A 64-residue minibinder against the FAD-binding domain of azaL

The target is the FAD-binding PCMH-type domain of the FAD-linked oxidoreductase azaL from Aspergillus niger. Every structure and every effect on binding described here is computed; nothing has been measured at the bench.

Target sequence: TTYDAPTYIGAIKPATVKDIQNIVTLAASNKIPFLATAGGHGATITYVNCTNGIEIDISNFNTVSIDASNNTMTVGGAVRFEDIIPPLYEAGKELPTGTAPCVGLVGATIGGGIGNLQGLHGLILDSLLSVELVTPSGDVLTVSTSENADLFWAIRGAGANFGIITSATYKIYNA

Starting design: SKYQVVFIIEFASEEMRREFISEFRKRADKIKKALKLPGFNVTLEPVEKDGEPYLIITFEEEEN

A model of the two together, with the target as the first chain:
């Protein structure tokens, strides 16, 4: 009933969502375990018992896009808190933040149950509108209150992403 | 051969874990469908690690 730290036989750094889909599909069909990371650090916690598996390093998913007219921000799954501060400032917008710069935004959003982050988790989670997710079967889903809502509840409630989150969209506020 | 998809969740308290398990069970079929795992068995295993409550969620393909 315990789990072991991951071990890897190789690493891949995909450039696109399609790359991730291809990797996941190939790994699943060959029963090869895999785990998503951001630059060699855990970006998501999809699989703990990853023995001799493939590391899928999603650090290329690092864009920040602000739609100021609709007050939304879309970020890649590997985006950190430090990555969003300059674009938000330049746009005159804000998001409730307040943790270490190197912490992953999506991970902090959905990582409920981590003691000293509970208050921040609640504030950031209220702003989360949707995620784009590659499932363990290689499908791409939009997950929100209106689409795949039960999965969205699970992601928001537990801190498990149930796949590889490639992007997330947040409501943002005037500064 | 058994294909497994395993997710591990850390909780701030045993109470939060218990509430999640209760609600997850109500939604499990829809979550399985969304993940394209409709024939998989789902097990929920609460565990303790370093004094913290965790939940292991396993989706396991049925053997024929």
């Amino acid at each position: 009933t315990t789990y072991d730290a991951p071990t890897y036989i190789g690493a891949i750094k995909p450039a696109t969502v399609k790359d991730i889909q291809n990797i996941v599909t190939l790994a699943a069909s060959n029963k090869i375990p895999f785990l998503a990371t951001a630059g060699g650090h855990g970006a998501t916690i999809t699989y703990v018992n990853c023995t001799n598996g493939i590391e899928i390093d999603i650090s290329n998913f690092n864009t920040v896009s602000i739609d100021a007219s609709n007050n939304t921000m879309t970020v890649g799954g590997a985006v950190r808190f430090e990555d969003i501060i300059p674009p938000l400032y330049e746009a005159g917008k804000e998001l409730p933040t307040g943790t270490a710069p190197c912490v992953g935004l999506v991970g902090a959003t959905i990582g409920g149950g981590i003691g000293n982050l509970q208050g921040l988790h609640g504030l950031i989670l209220d702003s989360l509108l949707s995620v784009e997710l590659v499932t363990p079967s290689g499908d791409v889903l939009t997950v929100s209150t209106s689409e795949n809502a039960d999965l969205f509840w699970a992601i928001r409630g537990a801190g498990a992403n149930f796949g590889i989150i490639t992007s997330a969209t947040y409501k943002i506020y005037n500064a | 051969s058994k294909y497994q998809v395993v997710f591990i969740i850390e909780f701030a308290s045993e109470e939060m874990r218990r509430e999640f398990i209760s609600e997850f069970r109500k939604r499990a079929d829809k979550i399985k469908k969304a993940l394209k795992l409709p024939g998989f068995n789902v097990t929920l295993e609460p565990v303790e690690k370093d004094g913290e409550p965790y939940l292991i969620i396993t989706f396991e393909e049925e053997e024929n």

The starting design offers the target one face of its first strand and one face of its first helix. On the strand, binder Val5 lies against target Pro136, Phe7 against Phe162, Ile9 against Ala158 and Ala160, and Phe11 against Ala158. On the helix, binder Phe20, Glu23 and Phe24 gather around target Trp153, while Arg27 and Lys30 form salt bridges with target Asp150. Further along, binder Ile31 meets Asp150 and Leu151, and Leu35 meets Thr135, Leu151 and Phe162. At the edges, binder Tyr3 rests on target Ala28, Ile8 and Lys49 lean on target Tyr3, Lys36 lies by Asp139, and Ile57 reaches Phe162. Each round below edits the working design, meaning the best one so far.

The opening round changes two strand positions. The predicted effect of p.Gln4Arg with p.Glu45Arg on binding is neutral, and the working design stays as it was. Binder Gln4 only grazes target Tyr47, and Arg4 only grazes Val48 and Asn49; residue 45 moves from a light touch on target Thr1 to one on Thr2. Both sites probably sit too far out for a change of charge to matter much.

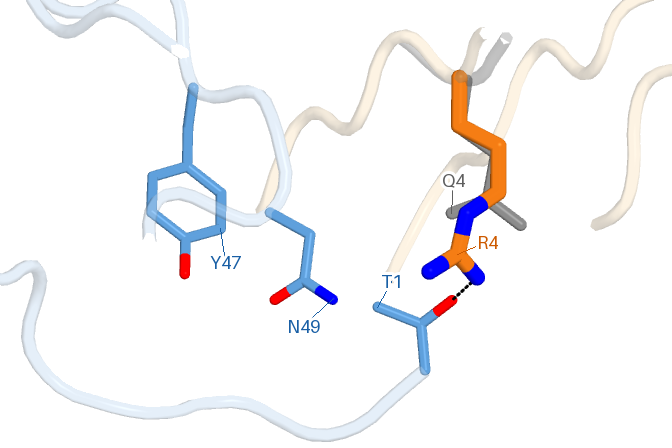
p.Gln4Arg, with the old side chain in gray, the new one in orange and target residues Thr1, Tyr47 and Asn49 in blue. Throughout, dashed lines are the polar contacts of just the one model drawn; the text counts only contacts that most of the models share.

The next round combines p.Glu23Leu, p.Arg27Ser, p.Glu45Met and p.Tyr54Phe. Modeling suggests that, upon these edits, the binder loses much of its affinity for the target, so they are dropped. The model no longer settles on a reliable complex, so there are no new contacts to read. In the working design Glu23 covers target Trp153 and Arg27 pairs with Asp150; short, uncharged Ser27 cannot form that salt bridge, a likely part of the loss.

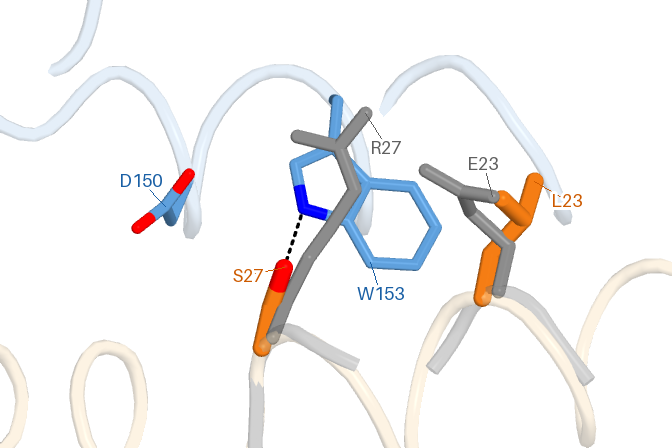
p.Arg27Ser and p.Glu23Leu beside target residues Asp150 and Trp153.

Then come p.Ile9Leu, p.Ala12Lys, p.Met16Gln and p.Tyr54Phe. On the target: a probable wash, and the edits are not kept. Leu9 holds the same target alanines, 158 and 160, as Ile9 did. Lys12 gains a fuller contact with target Gln118, Gln16 brushes Gly157, and Phe54 gives up a faint touch on Tyr3. Leucine and isoleucine are alike in size and greasiness, which probably explains the tolerance at position 9.

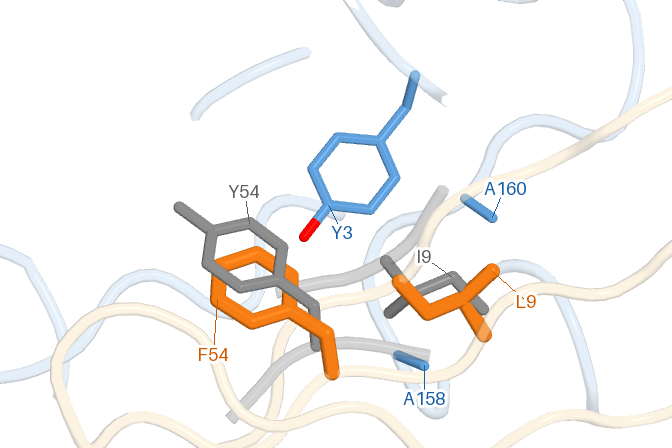
p.Ile9Leu and p.Tyr54Phe with target residues Tyr3, Ala158 and Ala160.

The following round brings p.Ile31Leu, p.Lys49Ser, p.Tyr54Thr and p.Ile56Tyr. The binder bearing them is predicted to engage the target less tightly than the working design does, and they are set aside. Leu31 keeps its neighbors on the target, Asp150 and Leu151. Ser49, however, loses target Tyr3, as do residues 54 and 56, and binder Ile8 and Phe24 give up Tyr3 and Trp153. Serine's shorter side chain may be one cause, though the edits were not separated.

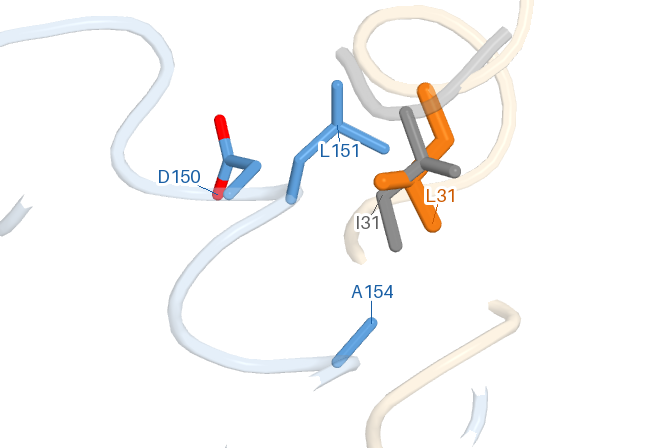
p.Ile31Leu with target residues Asp150, Leu151 and Ala154.

Next are p.Ile8Leu and p.Ile31Val. If both are engineered into this binder, the target is expected to find it a looser partner; neither is carried forward. Leu8 leaves target Tyr3 for Thr46 and Val48, while Val31 still reaches Asp150 and Leu151. Valine is smaller than isoleucine and may fill its site less well, but the swap at position 8 could equally be to blame.

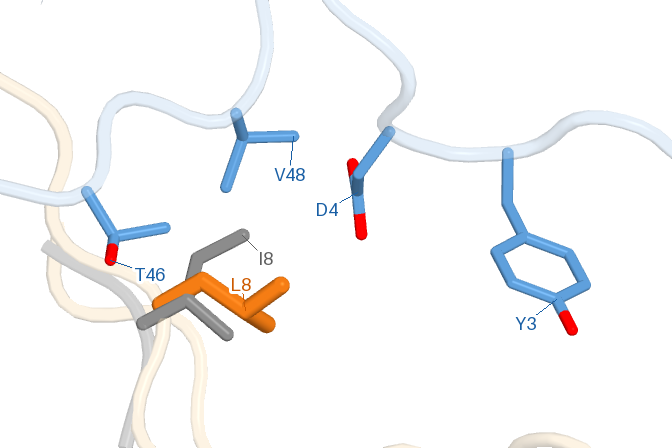
p.Ile8Leu with target residues Tyr3, Asp4, Thr46 and Val48.

Another round introduces p.Gln4Trp, p.Phe20Glu, p.Ile31Tyr and p.Lys36His. If these go into the binder, binding to the target is predicted to weaken sharply, and the working design stands. No dependable complex emerges. Phe20 normally sits on target Trp153 and Ala158, and a charged glutamate is a poor replacement for an aromatic ring there, which probably contributes to the loss.

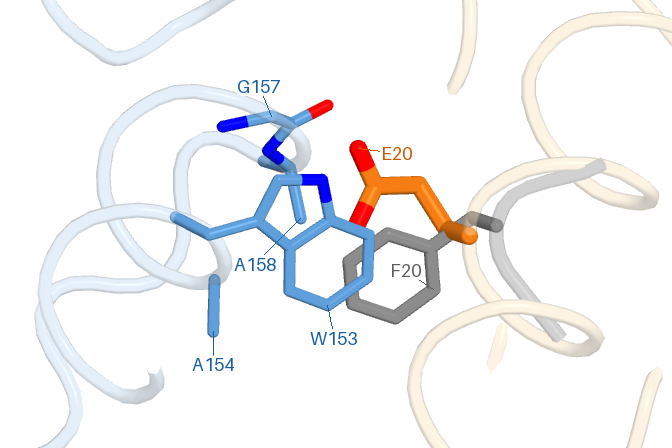
p.Phe20Glu, laid onto the earlier design's pose, with target residues Trp153, Ala154, Gly157 and Ala158.

The round after that tries p.Gln4Tyr, p.Val5Leu, p.Ile9Met and p.Phe20Leu. The predicted effect of this set on binding is strongly negative, so nothing is kept. The modeled complex is again unreliable. Three of the replaced residues hold target surface: Val5 at Pro136, Ile9 at Ala158 and Ala160, and Phe20 at Trp153 and Ala158. All the replacements at those three sites are still hydrophobic, so greasiness alone seems not to be enough; leucine's missing ring at position 20 is one plausible cause.

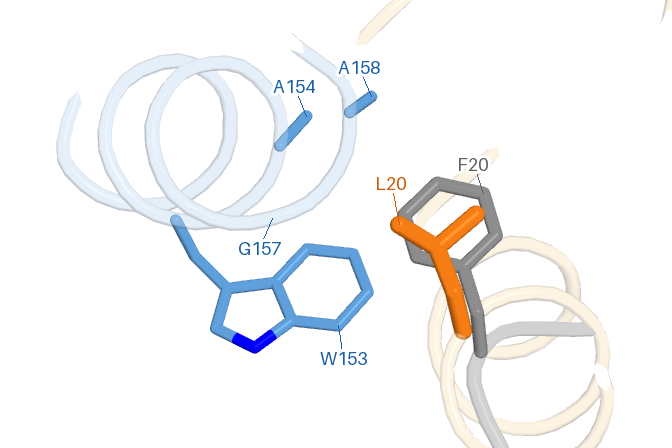
p.Phe20Leu with target residues Trp153, Ala154, Gly157 and Ala158.

Now p.Ile9Leu returns, with p.Ala12Trp, p.Glu23Phe and p.Phe24Leu. Modeling suggests that, upon these edits, the binder loses affinity for the target by a wide margin, and they are rejected. The placement cannot be trusted. Ile9Leu was tolerated in other company, so suspicion shifts to the rest: bulky Trp12 where Ala12 lightly meets target Gly113 and Gln118, and the changes at 23 and 24, both of which border Trp153.

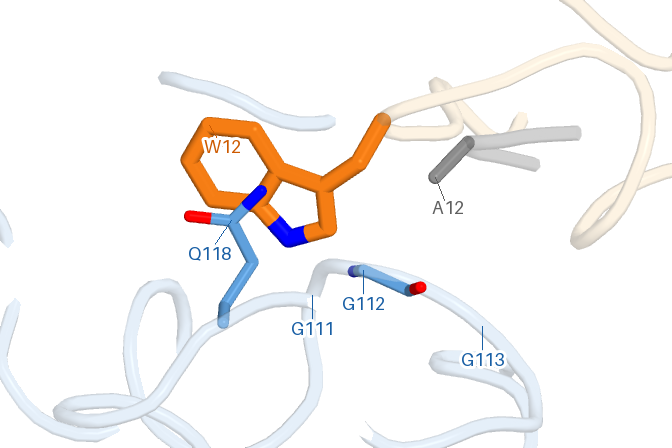
p.Ala12Trp with target residues Gly111, Gly112, Gly113 and Gln118.

The next set is p.Phe7Tyr, p.Glu23Asp, p.Lys30Val and p.Ile31Asp. On the target: probable impairment, and a large one, so the set is discarded. The model finds no trustworthy arrangement. Val30 cannot make the salt bridge that Lys30 has with target Asp150, and Asp31 puts a negative charge near that same aspartate. Charge therefore offers a reasonable explanation, without clearing Tyr7 or Asp23.

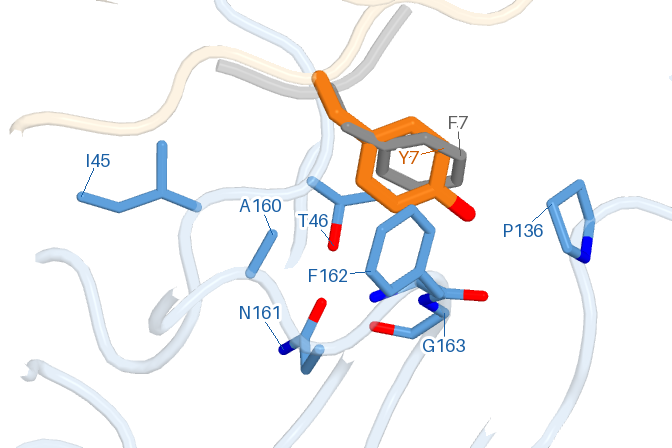
p.Phe7Tyr, laid onto the earlier design's pose, with target residues Ile45, Thr46, Pro136, Ala160, Asn161, Phe162 and Gly163.

A further round pairs p.Phe20Leu with p.Ser1Leu, p.Val47Thr and p.Ile56Asp. The binder bearing these edits is predicted to engage the target far less tightly than the working design does, which remains unchanged. The complex is once more unresolved. Residues 1, 47 and 56 make only glancing contacts, with target Lys31, Thr1 and Tyr3. Phe20 is the one major contact altered, so losing its ring is the likelier cause, though not a proven one.

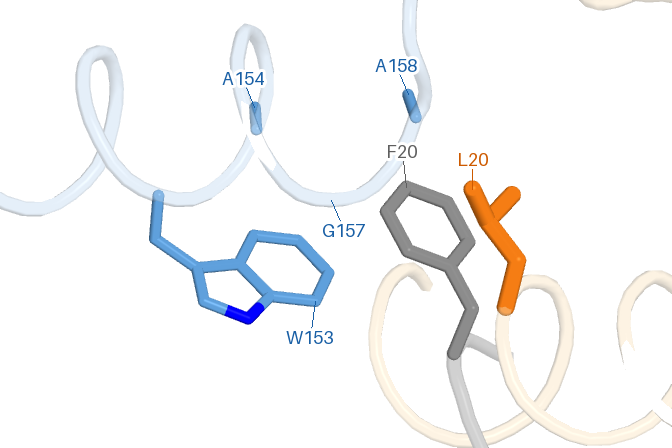
p.Phe20Leu with target residues Trp153, Ala154, Gly157 and Ala158.

Two helix edits follow, p.Phe20Val and p.Glu23Trp. If both are engineered into this binder, the target is expected to find it a much looser partner, and they are not adopted. The predicted pose is not credible. Both original side chains lie on target Trp153; Val20 is small and has no ring, while Trp23 is far bulkier than glutamate. Either mismatch in size could be responsible.

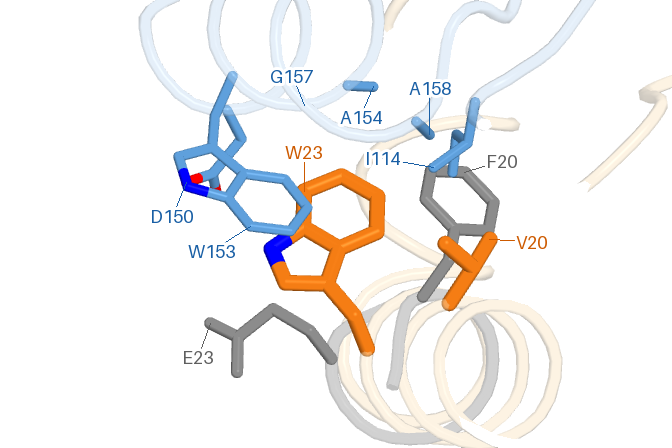
p.Phe20Val and p.Glu23Trp with target residues Ile114, Asp150, Trp153, Ala154, Gly157 and Ala158.

The next round takes up p.Lys36Gly and p.Glu45Arg. If they are introduced into the binder, binding to the target is predicted to improve, and both join the working design. Lys36 gives up target Asp139, and Gly36 merely skims Ser137; Arg45 has no lasting contact. Elsewhere binder Ile8 gains target Thr46, and Leu35 trades Thr135 for Pro136. Losing a lysine beside an aspartate would not itself suggest a gain, so the contacts explain this only in part. Perhaps small Gly36 leaves Leu35 more room.

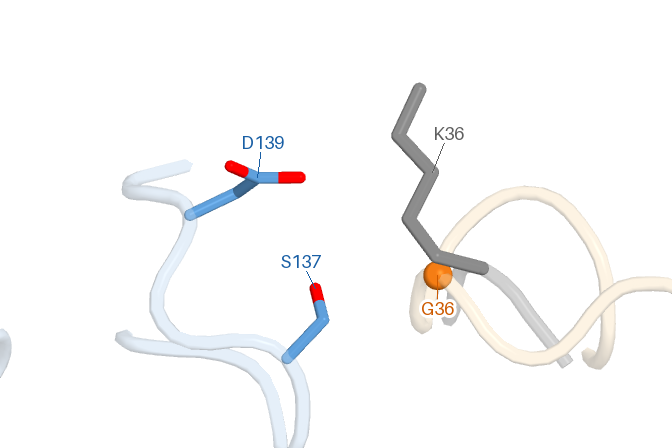
p.Lys36Gly with target residues Ser137 and Asp139.

On that new base come p.Ile8Thr and p.Ala12Glu. The predicted effect of the pair on binding is neutral, and neither is kept. Ile8 now lies along target Thr46, Tyr47 and Val48, whereas Thr8 just grazes the first two. Glu12 makes a light contact with Gln118, and binder Val6 loses Tyr47. Since the smaller, more polar threonine costs nothing overall, the hydrophobic contact at position 8 probably contributes little.

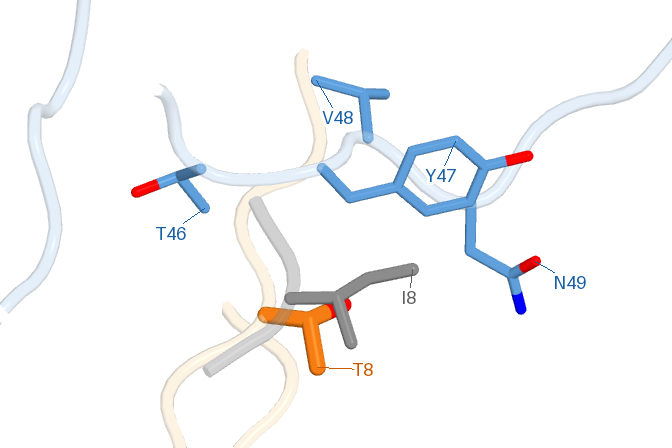
p.Ile8Thr with target residues Thr46, Tyr47, Val48 and Asn49.

The following round tests p.Phe7Leu and p.Lys49Ser. Modeling suggests that, upon these edits, the binder loses affinity for the target, so the working design holds. The whole pose shifts. Leu7 keeps target Phe162 but exchanges Ile45 for Asn161, Ser49 loses its slight touch on Tyr3, and binder Val6 drops Tyr47. Leucine's smaller, ringless side chain probably suits the place beside Phe162 less well.

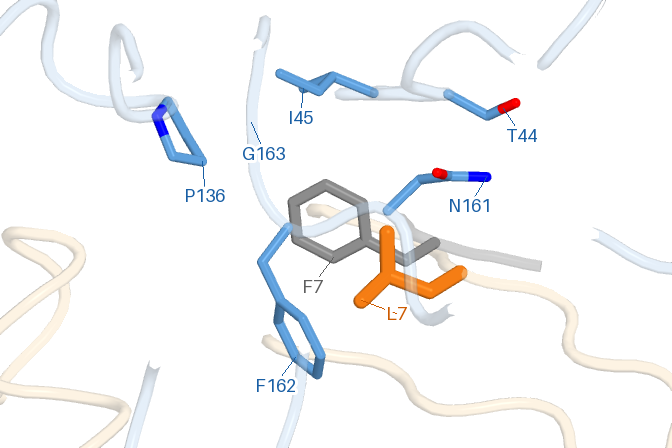
p.Phe7Leu with target residues Thr44, Ile45, Pro136, Asn161, Phe162 and Gly163.

Next, p.Gln4Arg and p.Ala12Glu reappear alongside p.Lys30Arg and p.Ala34Leu. On the target: probable improvement, and all four are carried forward. Glu12 now settles on target Gly115 and Gln118, with a hydrogen bond to Gln118. Arg30 preserves the salt bridge to Asp150, and Leu34 turns Ala34's faint contacts into firm ones with Asn148 and Leu151. Arg4 touches nothing. Leu34's added hydrophobic bulk is a likely contributor, but the edits were not tested singly.

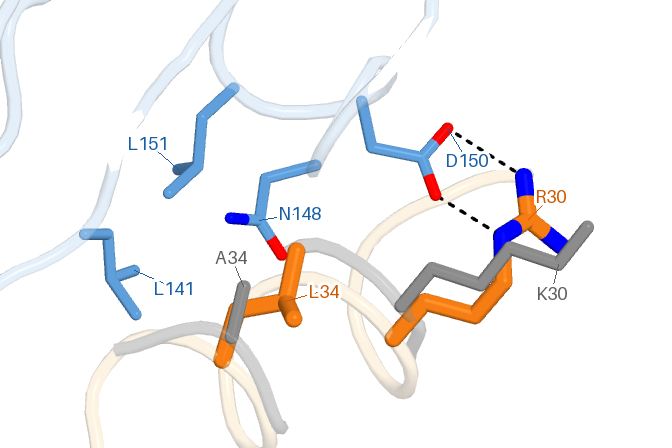
p.Ala34Leu and p.Lys30Arg with target residues Leu141, Asn148, Asp150 and Leu151.

The last round adds p.Lys2Pro, p.Ile8Thr, p.Glu48Ile and p.Ile56Val. The binder bearing them is predicted to engage the target more tightly than the working design does, and all four are kept. The contacts do not explain why. Residues 2 and 48 meet no target residue before or after, Val56 grazes Tyr3 just as Ile56 did, and Thr8 gives up Tyr47 and most of its hold on Tyr3.

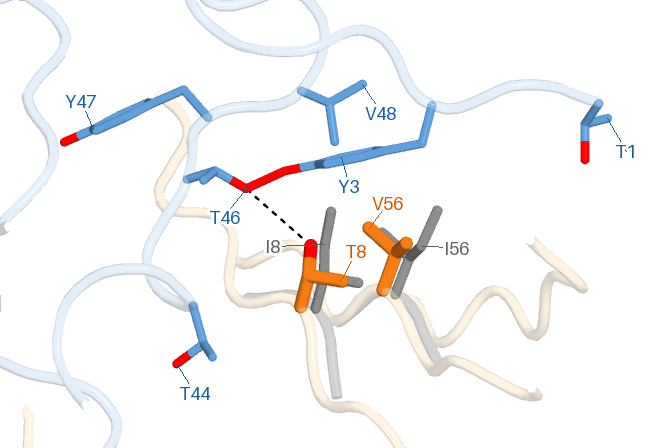
p.Ile8Thr and p.Ile56Val with target residues Thr1, Tyr3, Thr44, Thr46, Tyr47 and Val48.

This is the best design overall, and it is predicted to bind far better than the starting one.

Final design: SPYRVVFTIEFESEEMRREFISEFRKRADRIKKLLGLPGFNVTLRPVIKDGEPYLVITFEEEEN

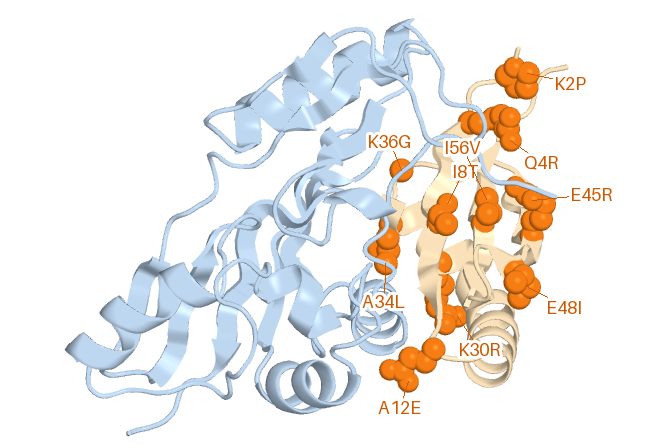
The whole final complex, with the target in pale blue, the binder in pale orange and the side chains that differ from the start as orange spheres.

What the predictions favor is a greasy, partly aromatic face with positive charge at one spot. Phenylalanine at binder position 20, against target Trp153, Ala158 and Ala160, looks most worth keeping: every round that replaced it, with glutamate, leucine or valine, fell far behind, though always alongside other edits. Phe7 and Phe24, near Phe162, also seem best left aromatic, and Glu23 best left alone, with the same caution. Position 9 wants a mid-sized aliphatic residue; leucine can stand in for isoleucine.

Target Asp150 calls for a positive charge. Arg27 and either lysine or arginine at position 30 supply it, and the predictions speak against neutral residues at both sites. Ile31 is best kept, since leucine, valine, tyrosine and aspartate all appeared in losing sets. Leucine at 34 and 35 suits the surface around Leu151, and Glu12 suits Gln118. The rim is more forgiving: threonine is tolerated at position 8, and glycine at 36 came with a gain. The things to avoid are acid or lost bulk at position 20, lost positive charge facing Asp150, and a bulky tryptophan at position 12, this last resting on a single mixed round.